# Antibody mutations against a Burkholderia fimbrial-type adhesion domain

The target is a fimbrial-type adhesion domain-containing protein from the Burkholderia cepacia complex.

Target sequence: MNVYATLSDVANQANEGTILSALPGSTSRGIGLQIYRQGSETPLHFGPDSAVKGNKNQWLAGTVTDASLSIPLVARYVKTAETFTPGSLDAGATFTFSYQ

Starting heavy (HC) and light (LC) chains, each numbered sequentially: VH: QVQLQQSDAELVKPGASVKISCKASGYTFTDYEMHWAKQKPEQGLEWIGYIDPEDGETKYNEKFKGKATLTADKSSSTAYMQLNSLTSEDSAVYFCKRFLFGHWGQGTTLTVSS VL: DIQMTQSPASLSVSVGETVTITCRASENIELSLAWYQQKQGKSPQLLVYAADTLADGVPSRFSGSGSGTQYSLKINSLQSEDFGSYYCQHHYTEVYTFGGGTRLEIK

The predicted pose of the binder on its target:
Amino acid sequence: MNVYATLSDVANQANEGTILSALPGSTSRGIGLQIYRQGSETPLHFGPDSAVKGNKNQWLAGTVTDASLSIPLVARYVKTAETFTPGSLDAGATFTFSYQ
Amino acid sequence: QVQLQQSDAELVKPGASVKISCKASGYTFTDYEMHWAKQKPEQGLEWIGYIDPEDGETKYNEKFKGKATLTADKSSSTAYMQLNSLTSEDSAVYFCKRFLFGHWGQGTTLTVSS
Amino acid sequence: DIQMTQSPASLSVSVGETVTITCRASENIELSLAWYQQKQGKSPQLLVYAADTLADGVPSRFSGSGSGTQYSLKINSLQSEDFGSYYCQHHYTEVYTFGGGTRLEIK
């Protein structure tokens, strides 16, 4: 059984790019996050919160052949403005799985 | 420490095939994509494609479809690139690379000569 | 496919000068850009990824910047070991196009 995933940006449900939006209460400015599958050179693109087959920016997370599936991810900061304000960054993504 | 060791230079005739190897060490081979690039003498870099060693999935630059075939052997931690139907346009240095930490092999020089 | 237009193609400069190399993408690549340095006869070395993140061991005189379709690599106070070729490459999609390169030569 193949497990597909779509990440959705919690702070901006319309975001289909690669940079997570800061949630309210964040104090930093000019910084964002990109999420990579471990070992991939491409940041994950966000998509709609949907489990439909072929959902935009849906990716193969793995094949379930035992009781569990590990999905290693890496988050990296990116500078989104020429000047930035140091502080906290609160951001979130939801996973929506599709079993195909 | 991460190392990518490529096979030795090749001198081959037009029309032949060649298989270039890239042996990885110092990390878990199946966790990372292996990329390949071409560089003709005095010219820039061209991206050829990558292979995911875990499941064998490949992606190719359209320019190299049919020319290059990427494979990986998990047991020996070695990625391979086969180049088919060689012509003088295939004479170049070929690199393997891994994105994380920016590691590149030393390059394999291919000379296609009649 | 995303096309990468790199400029200048070559540059003659002196040690101690500040150099800027630019790379333009045919579409928004959202900071997903890497810079490589290649010294003659050697393999390329990663300098920057994600537009402005320095790879381990890269001197702070190197910096990356940009957004959208326009990106730059800046070298402050050029050192003798900085001469060579420089390439940008996007990593926004799974067709990883390189720029045409910039050859940096000593004046």
């Amino acid at each position: 059984m193949n497990v597909y995933a779509t990440l959705s940006d919690v702070a901006n449900q319309a975001n289909e790019g690669t940079i997570l939006s800061a949630l309210p209460g964040s104090t930093s400015r000019g910084i964002g996050l990109q999420i990579y599958r471990q070992g991939s050179e491409t940041p994950l693109h966000f998509g709609p919160d949907s489990a439909v087959k072929g959902n935009k920016n849906q990716w193969l997370a793995g094949t379930v052949t035992d009781a569990s599936l590990s999905i290693p991810l890496v988050a990296r900061y990116v500078k989104t403005a020429e000047t930035f304000t140091p502080g906290s960054l609160d951001a979130g993504a939801t996973f929506t799985f599709s079993y195909q | 420490q991460v190392q990518l060791q490529q096979s030795d230079a090749e001198l081959v005739k037009p029309g032949a095939s060649v298989k270039i190897s890239c042996k990885a060490s110092g990390y878990t081979f199946t966790d990372y994509e292996m990329h390949w690039a071409k560089q003709k003498p005095e010219q820039g870099l061209e991206w050829i494609g990558y292979i995911d060693p875990e499941d064998g999935e490949t992606k190719y630059n359209e320019k190299f479809k049919g020319k290059a075939t990427l494979t990986a052997d998990k047991s020996s931690s070695t990625a391979y690139m086969q180049l088919n139907s060689l012509t003088s346009e295939d004479s170049a240095v070929y690199f393997c690379k891994r994105f994380l930490f920016g590691h590149w092999g030393q390059g394999t020089t291919l000379t296609v000569s009649s | 496919d995303i096309q990468m237009t790199q400029s200048p193609a070559s540059l003659s400069v002196s040690v101690g000068e500040t150099v800027t190399i630019t790379c333009r993408a045919s579409e928004n690549i959202e900071l997903s850009l890497a810079w490589y340095q290649q010294k003659q006869g050697k393999s390329p070395q990663l300098l920057v990824y994600a537009a402005d993140t320095l790879a381990d061991g890269v001197p702070s005189r190197f910096s990356g910047s940009g957004s959208g379709t326009q990106y730059s690599l800046k070298i402050n106070s050029l050192q003798s070991e900085d001469f060579g070729s420089y390439y940008c490459q996007h990593h926004y999609t799974e067709v990883y196009t390189f720029g045409g390169g910039t050859r940096l030569e000593i004046k």

All structures and binding effects are computed estimates, untested by experiment.

## CDR-L1 and the target's Thr18 loop

LC Glu30 to Thr gives a far poorer predicted binder than the starting design, which remains the parent sequence. Glu30 rests on target Gly17 and hydrogen-bonds to Thr18 and, through its own backbone, Gln34. The variant cannot be placed reliably; threonine is probably too short to reach Thr18.

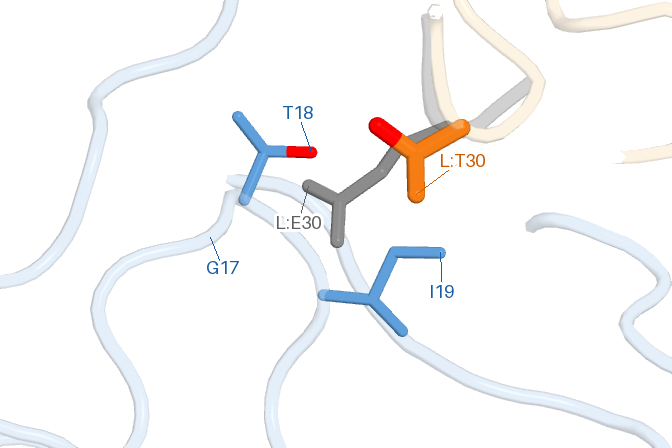
LC Glu30 to Thr (old side chain gray, new orange), overlaid on the parent pose near target Gly17, Thr18 and Ile19 (blue). The close-ups each come from a single predicted structure, whose polar contacts are dashed; a bond that most other predictions lack is treated as absent in the text.

## Around target residues 38 to 45

With HC Tyr32 to Gly, His35 to Arg and Phe99 to Arg, predicted affinity decreases sharply. The original tyrosine covers target Gly39, while the histidine and phenylalanine flank Glu41. No dependable pose emerges, so adding positive charge near that glutamate is evidently not enough.

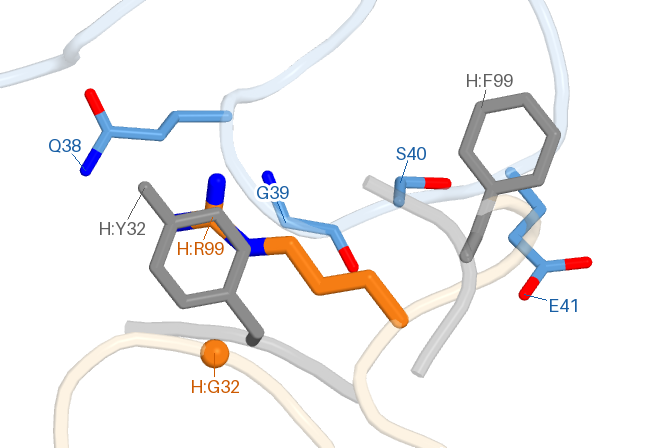
HC Phe99 to Arg and Tyr32 to Gly, overlaid on the parent pose beside target residues Gln38 to Glu41.

Combining HC Asp31 to Asn, LC Ser32 to Asp and LC Tyr92 to Gly is predicted to diminish binding greatly. The parent residues hydrogen-bond to target Gln38, Gln34 and His45, respectively. The new arrangement is uncertain, but glycine cannot replace the ring lying against target Thr18 and His45.

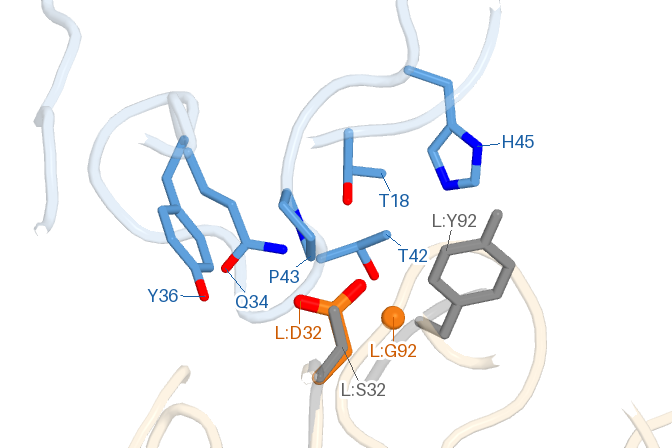
LC Tyr92 to Gly and Ser32 to Asp, superimposed on the parent pose near target Thr18, Gln34, Pro43 and His45.

A variant with LC Ser32 to Ala, His91 to Tyr and Tyr96 to Lys is much less likely to bind, by the model. All three original side chains form hydrogen bonds, to target Gln34, the Glu41 backbone and Thr42, respectively. Without a trustworthy pose, the cause remains unresolved.

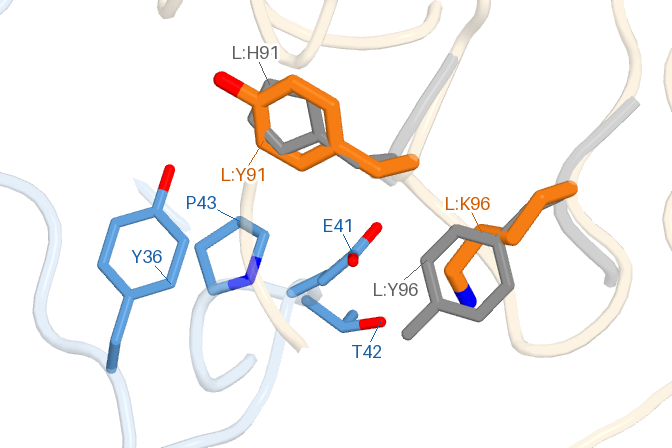
LC Tyr96 to Lys and His91 to Tyr, overlaid on the parent pose by target Glu41, Thr42 and Pro43.

HC Asp31 to Pro, HC Leu100 to Met and LC Tyr92 to Leu leave predicted affinity about unchanged, and are not kept. Hydrogen bonds to target Gln38 and His45 disappear, as does packing against Thr18. HC Met100 may compensate by contacting target Tyr36 and Glu41 and bonding to the latter through its backbone.

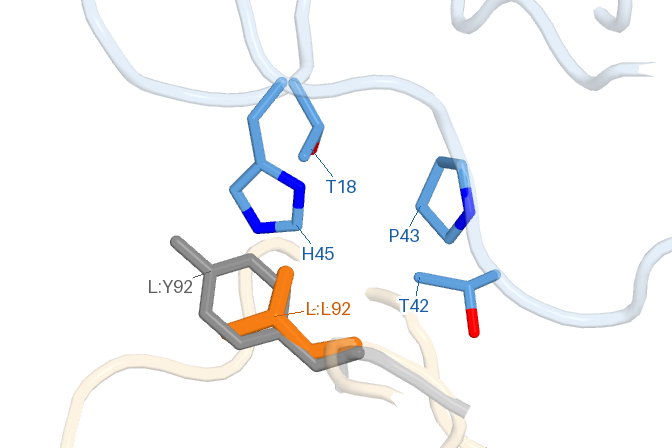
LC Tyr92 to Leu with target Thr18, Pro43 and His45.

HC Phe99 to His, LC Asp52 to Ile and LC Tyr96 to Leu are together expected to reduce affinity. The histidine gains a hydrogen bond to the target's Ser40 backbone, and the isoleucine meets Lys79, but the leucine loses the bond to Thr42. Added contacts do not guarantee a better prediction.

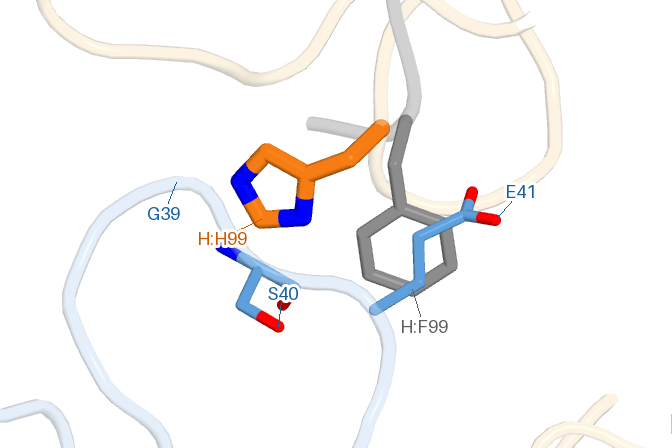
HC Phe99 to His beside target Gly39, Ser40 and Glu41.

HC Arg98 to Met is predicted to diminish binding severely, leaving no well-defined complex. The arginine only grazes target Glu41, so direct contacts do not explain this. It may support the shape of CDR-H3 or supply useful charge.

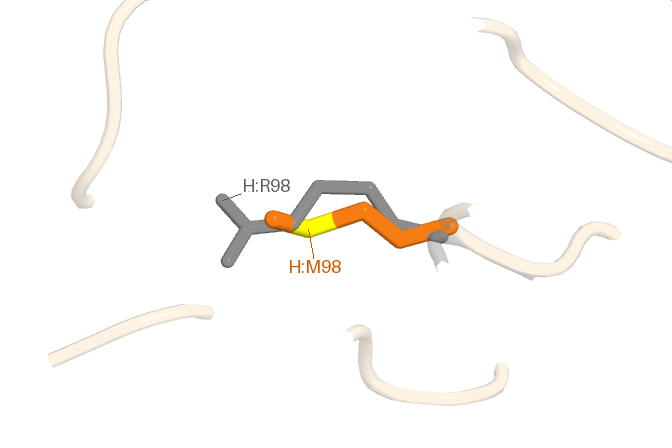
HC Arg98 to Met, overlaid on the parent pose, with no target residue close enough to draw.

## CDR-H3 and the light-chain loops

HC Leu100 to Phe, LC Ser32 to Val and LC Tyr96 to Asn yield a better predicted binder, which becomes the parent sequence. The phenylalanine lies against target Arg76, which leucine hardly reached, and the valine keeps contact with Pro43. Side-chain hydrogen bonds to target Gln34 and Thr42 are lost, while the LC His91 backbone gains one to Thr42 and LC Glu30 meets Ile19. Improved packing may outweigh the losses, though no single mutation can be credited.

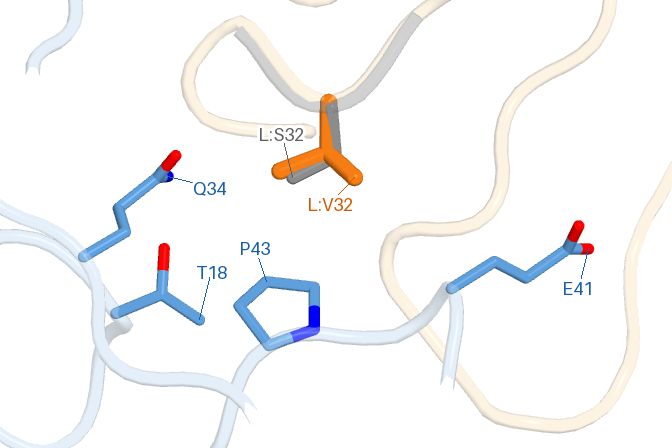
LC Ser32 to Val among target Thr18, Gln34, Glu41 and Pro43.

Predicted affinity decreases with HC Asp31 to Ala, LC Leu31 to Ile and LC Val32 to Leu. The isoleucine holds target Val78 but loses Thr80, and the larger leucine reaches Thr18. HC Tyr32 also leaves target Gly39 and LC Glu30 loses its bond to Gln34, suggesting that the fit has shifted.

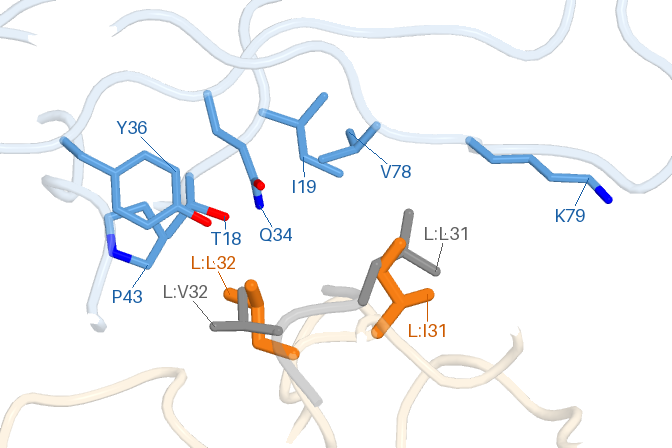
LC Val32 to Leu and Leu31 to Ile near target Thr18, Pro43 and Val78.

LC His91 to Gln has little effect on predicted binding and is not adopted. Glutamine still packs against target Glu41 and keeps the backbone bond to Thr42. Histidine's hydrogen bond to the Glu41 backbone therefore looks dispensable.

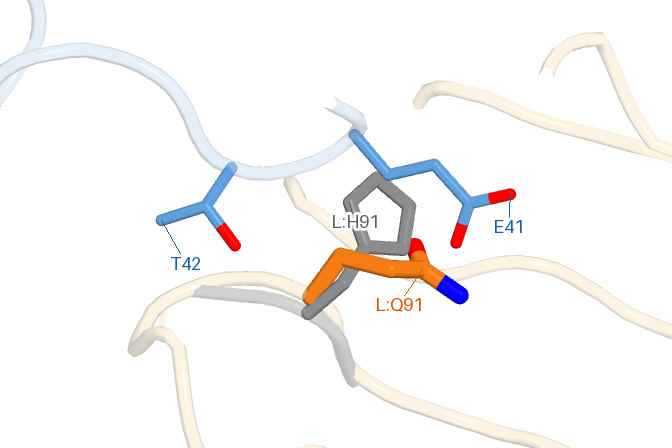
LC His91 to Gln beside target Glu41 and Thr42.

Placing leucine at HC Tyr32, LC Val32 and LC Tyr92 is expected to reduce affinity greatly. These residues cover target Gly39, Pro43 and the Thr18/His45 pair, respectively. The variant has no reliable placement; since LC Leu92 was tolerated in another combination, it may not be the main cause.

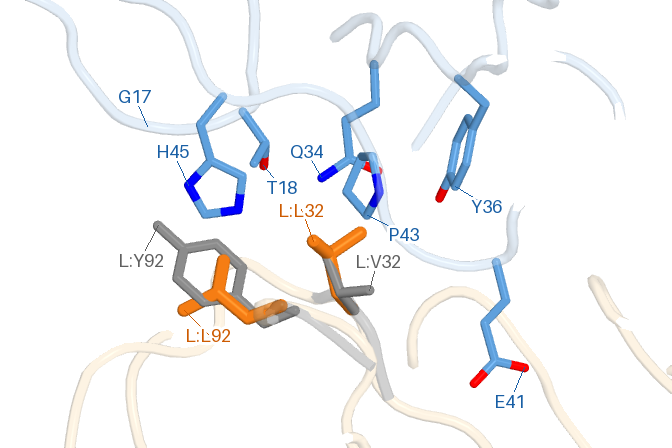
LC Tyr92 to Leu and Val32 to Leu, superimposed on the parent pose near target Thr18, Pro43 and His45.

HC Glu33 to Arg, HC Phe99 to Gln and LC Asp52 to Val make a poorer predicted binder. The arginine still hydrogen-bonds to target Ser40 but loses the backbone pairing with Gly39. LC Glu94 also loses its salt bridge to target Arg37, and LC His91 its bond to Glu41. New contacts from HC Gln99 and Phe100 apparently fail to compensate.

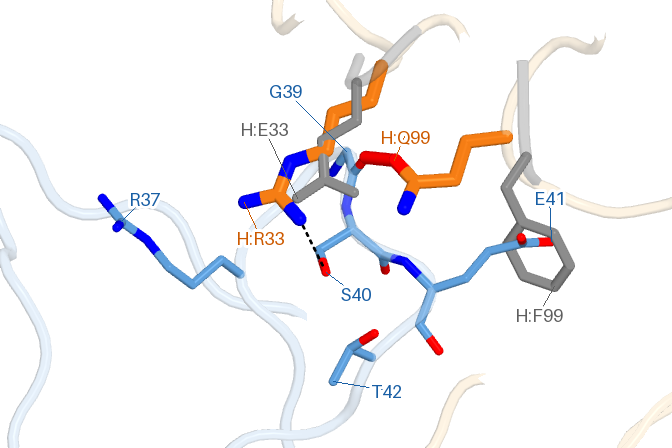
HC Phe99 to Gln and Glu33 to Arg near target Arg37, Gly39, Ser40 and Glu41.

The model finds binding far less likely after LC Gln89 to Gly, Thr93 to Val and Asn96 to Asp, and settles on no clear pose. LC Thr93 bonds to target Thr42 through its backbone, which valine could also do. The other two positions skim target Glu41, so repulsion from the new aspartate is plausible.

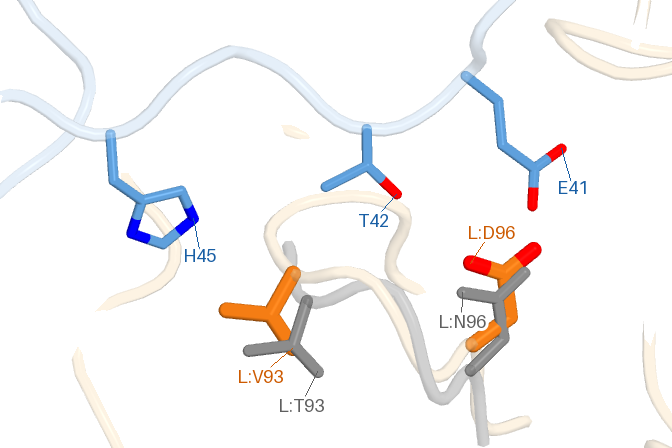
LC Thr93 to Val and Asn96 to Asp, overlaid on the parent pose by target Glu41, Thr42 and His45.

HC Phe99 to Pro is predicted to boost binding and joins the parent sequence. Proline keeps contact with target Glu41 and adds Gly39. HC Phe100 now reaches target Gly39 and Ser40, and HC Asp31 hydrogen-bonds to Gln38, although LC His91 loses its bond to Glu41. The small, rigid ring may shape CDR-H3 for a closer fit.

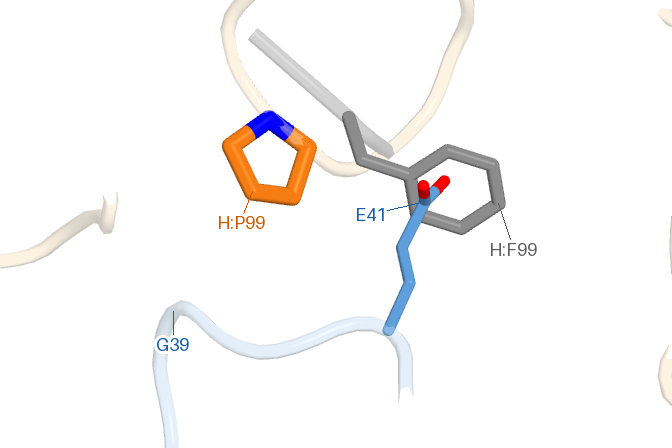
HC Phe99 to Pro beside target Gly39 and Glu41.

## Target Glu41 and the interface rim

With LC Leu31 to Thr, Tyr92 to Gln and Glu94 to Trp, predicted affinity decreases. Threonine gives up packing against target Val78 and Thr80, glutamine retains only the backbone bond to His45, and tryptophan forfeits the Arg37 salt bridge. LC Asp52 also loses target Lys79. Any of these losses could contribute.

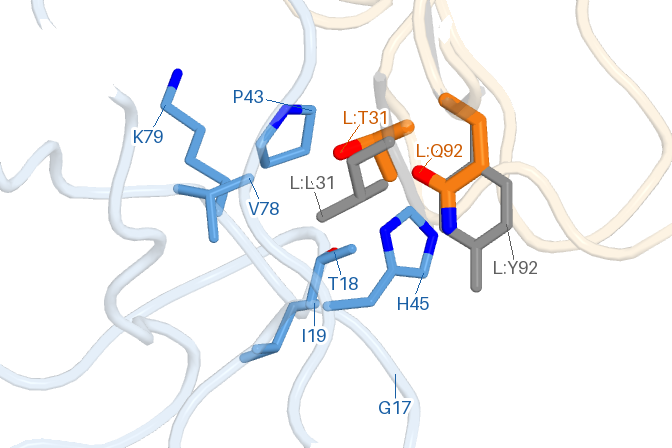
LC Tyr92 to Gln and Leu31 to Thr near target Thr18, His45 and Val78.

HC Pro99 to Gly, HC Phe100 to His and LC Leu31 to Pro produce a much poorer predicted binder, with an uncertain pose. The parent's two HC rings cover target Gly39 through Glu41 and Arg76, and its leucine covers Val78 and Thr80. Glycine may loosen CDR-H3, while histidine offers less nonpolar surface.

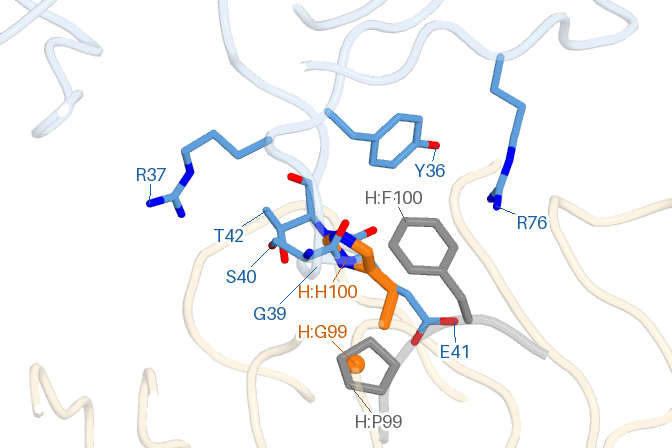
HC Phe100 to His and Pro99 to Gly, overlaid on the parent pose near target Gly39, Ser40, Glu41 and Arg76.

HC Lys97 to Arg, LC Asp52 to Ser and LC Asn96 to Leu are expected to enhance affinity, and all enter the parent sequence. Arginine preserves the salt bridge to target Glu41, while the serine and leucine make only glancing contact. LC His91 regains its bond to target Glu41 as HC Phe100 loses one. Arginine's broad charged group may suit the carboxylate, but the contacts do not clearly explain the gain.

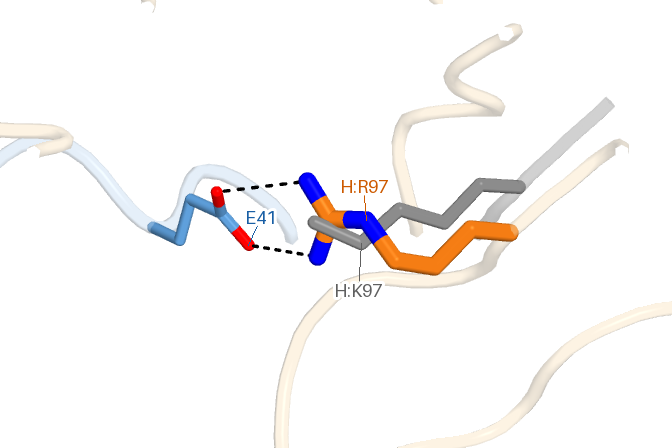
HC Lys97 to Arg beside target Glu41.

Predicted affinity decreases steeply with HC Glu57 to Gln, HC Arg97 to Asn and LC Leu31 to Pro. Short, neutral asparagine loses the salt bridge to target Glu41, and proline only brushes Val78; position 57 is peripheral either way. HC Phe100 and LC His91 also lose packing, suggesting a wider loosening of the interface.

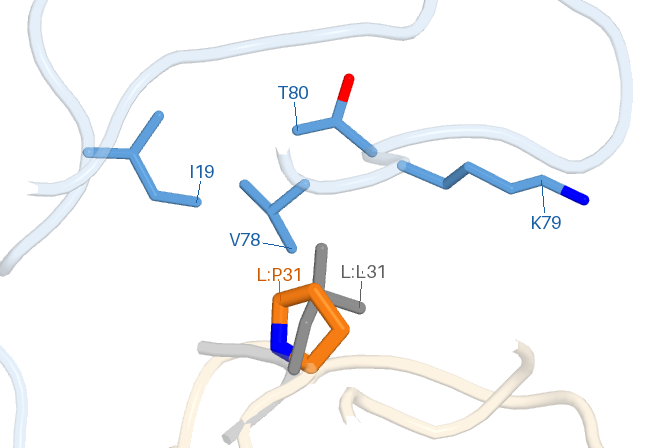
LC Leu31 to Pro near target Ile19, Val78, Lys79 and Thr80.

## What the target wants

The best design carries HC Arg97, Pro99 and Phe100 with LC Val32, Ser52 and Leu96. It is a far better predicted binder than the start, with a confidently modeled interface.

Final sequence: VH: QVQLQQSDAELVKPGASVKISCKASGYTFTDYEMHWAKQKPEQGLEWIGYIDPEDGETKYNEKFKGKATLTADKSSSTAYMQLNSLTSEDSAVYFCRRPFFGHWGQGTTLTVSS VL: DIQMTQSPASLSVSVGETVTITCRASENIELVLAWYQQKQGKSPQLLVYAASTLADGVPSRFSGSGSGTQYSLKINSLQSEDFGSYYCQHHYTEVLTFGGGTRLEIK

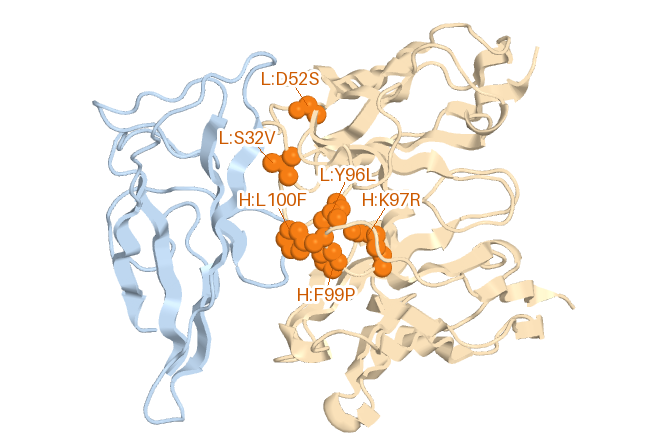
The final complex, with the target pale blue, the binder pale orange and mutated side chains as orange spheres.

The predictions favor enclosing the target's Gly39 to Glu41 loop with a positive residue at HC 97, proline at HC 99 and an aromatic ring at HC 100 that also reaches Arg76. HC Asp31, Tyr32 and Glu33 add hydrogen bonds and packing along target Gln38 to Ser40.

In the light chain, they favor long, polar Glu30 at target Thr18, nonpolar Leu31 at Val78 and Thr80, compact Val32 at Pro43, aromatic Tyr92 at His45 and acidic Glu94 opposite Arg37. The LC 91 and 93 backbones hold target Thr42, and LC 91 accepts histidine or glutamine.

The clearest mutations to avoid are LC Glu30 to Thr and HC Arg98 to Met, each strongly unfavorable alone in the model. Evidence from combined mutations also cautions against replacing LC Leu31, putting leucine at LC 32, charging LC 96 or giving up either salt bridge.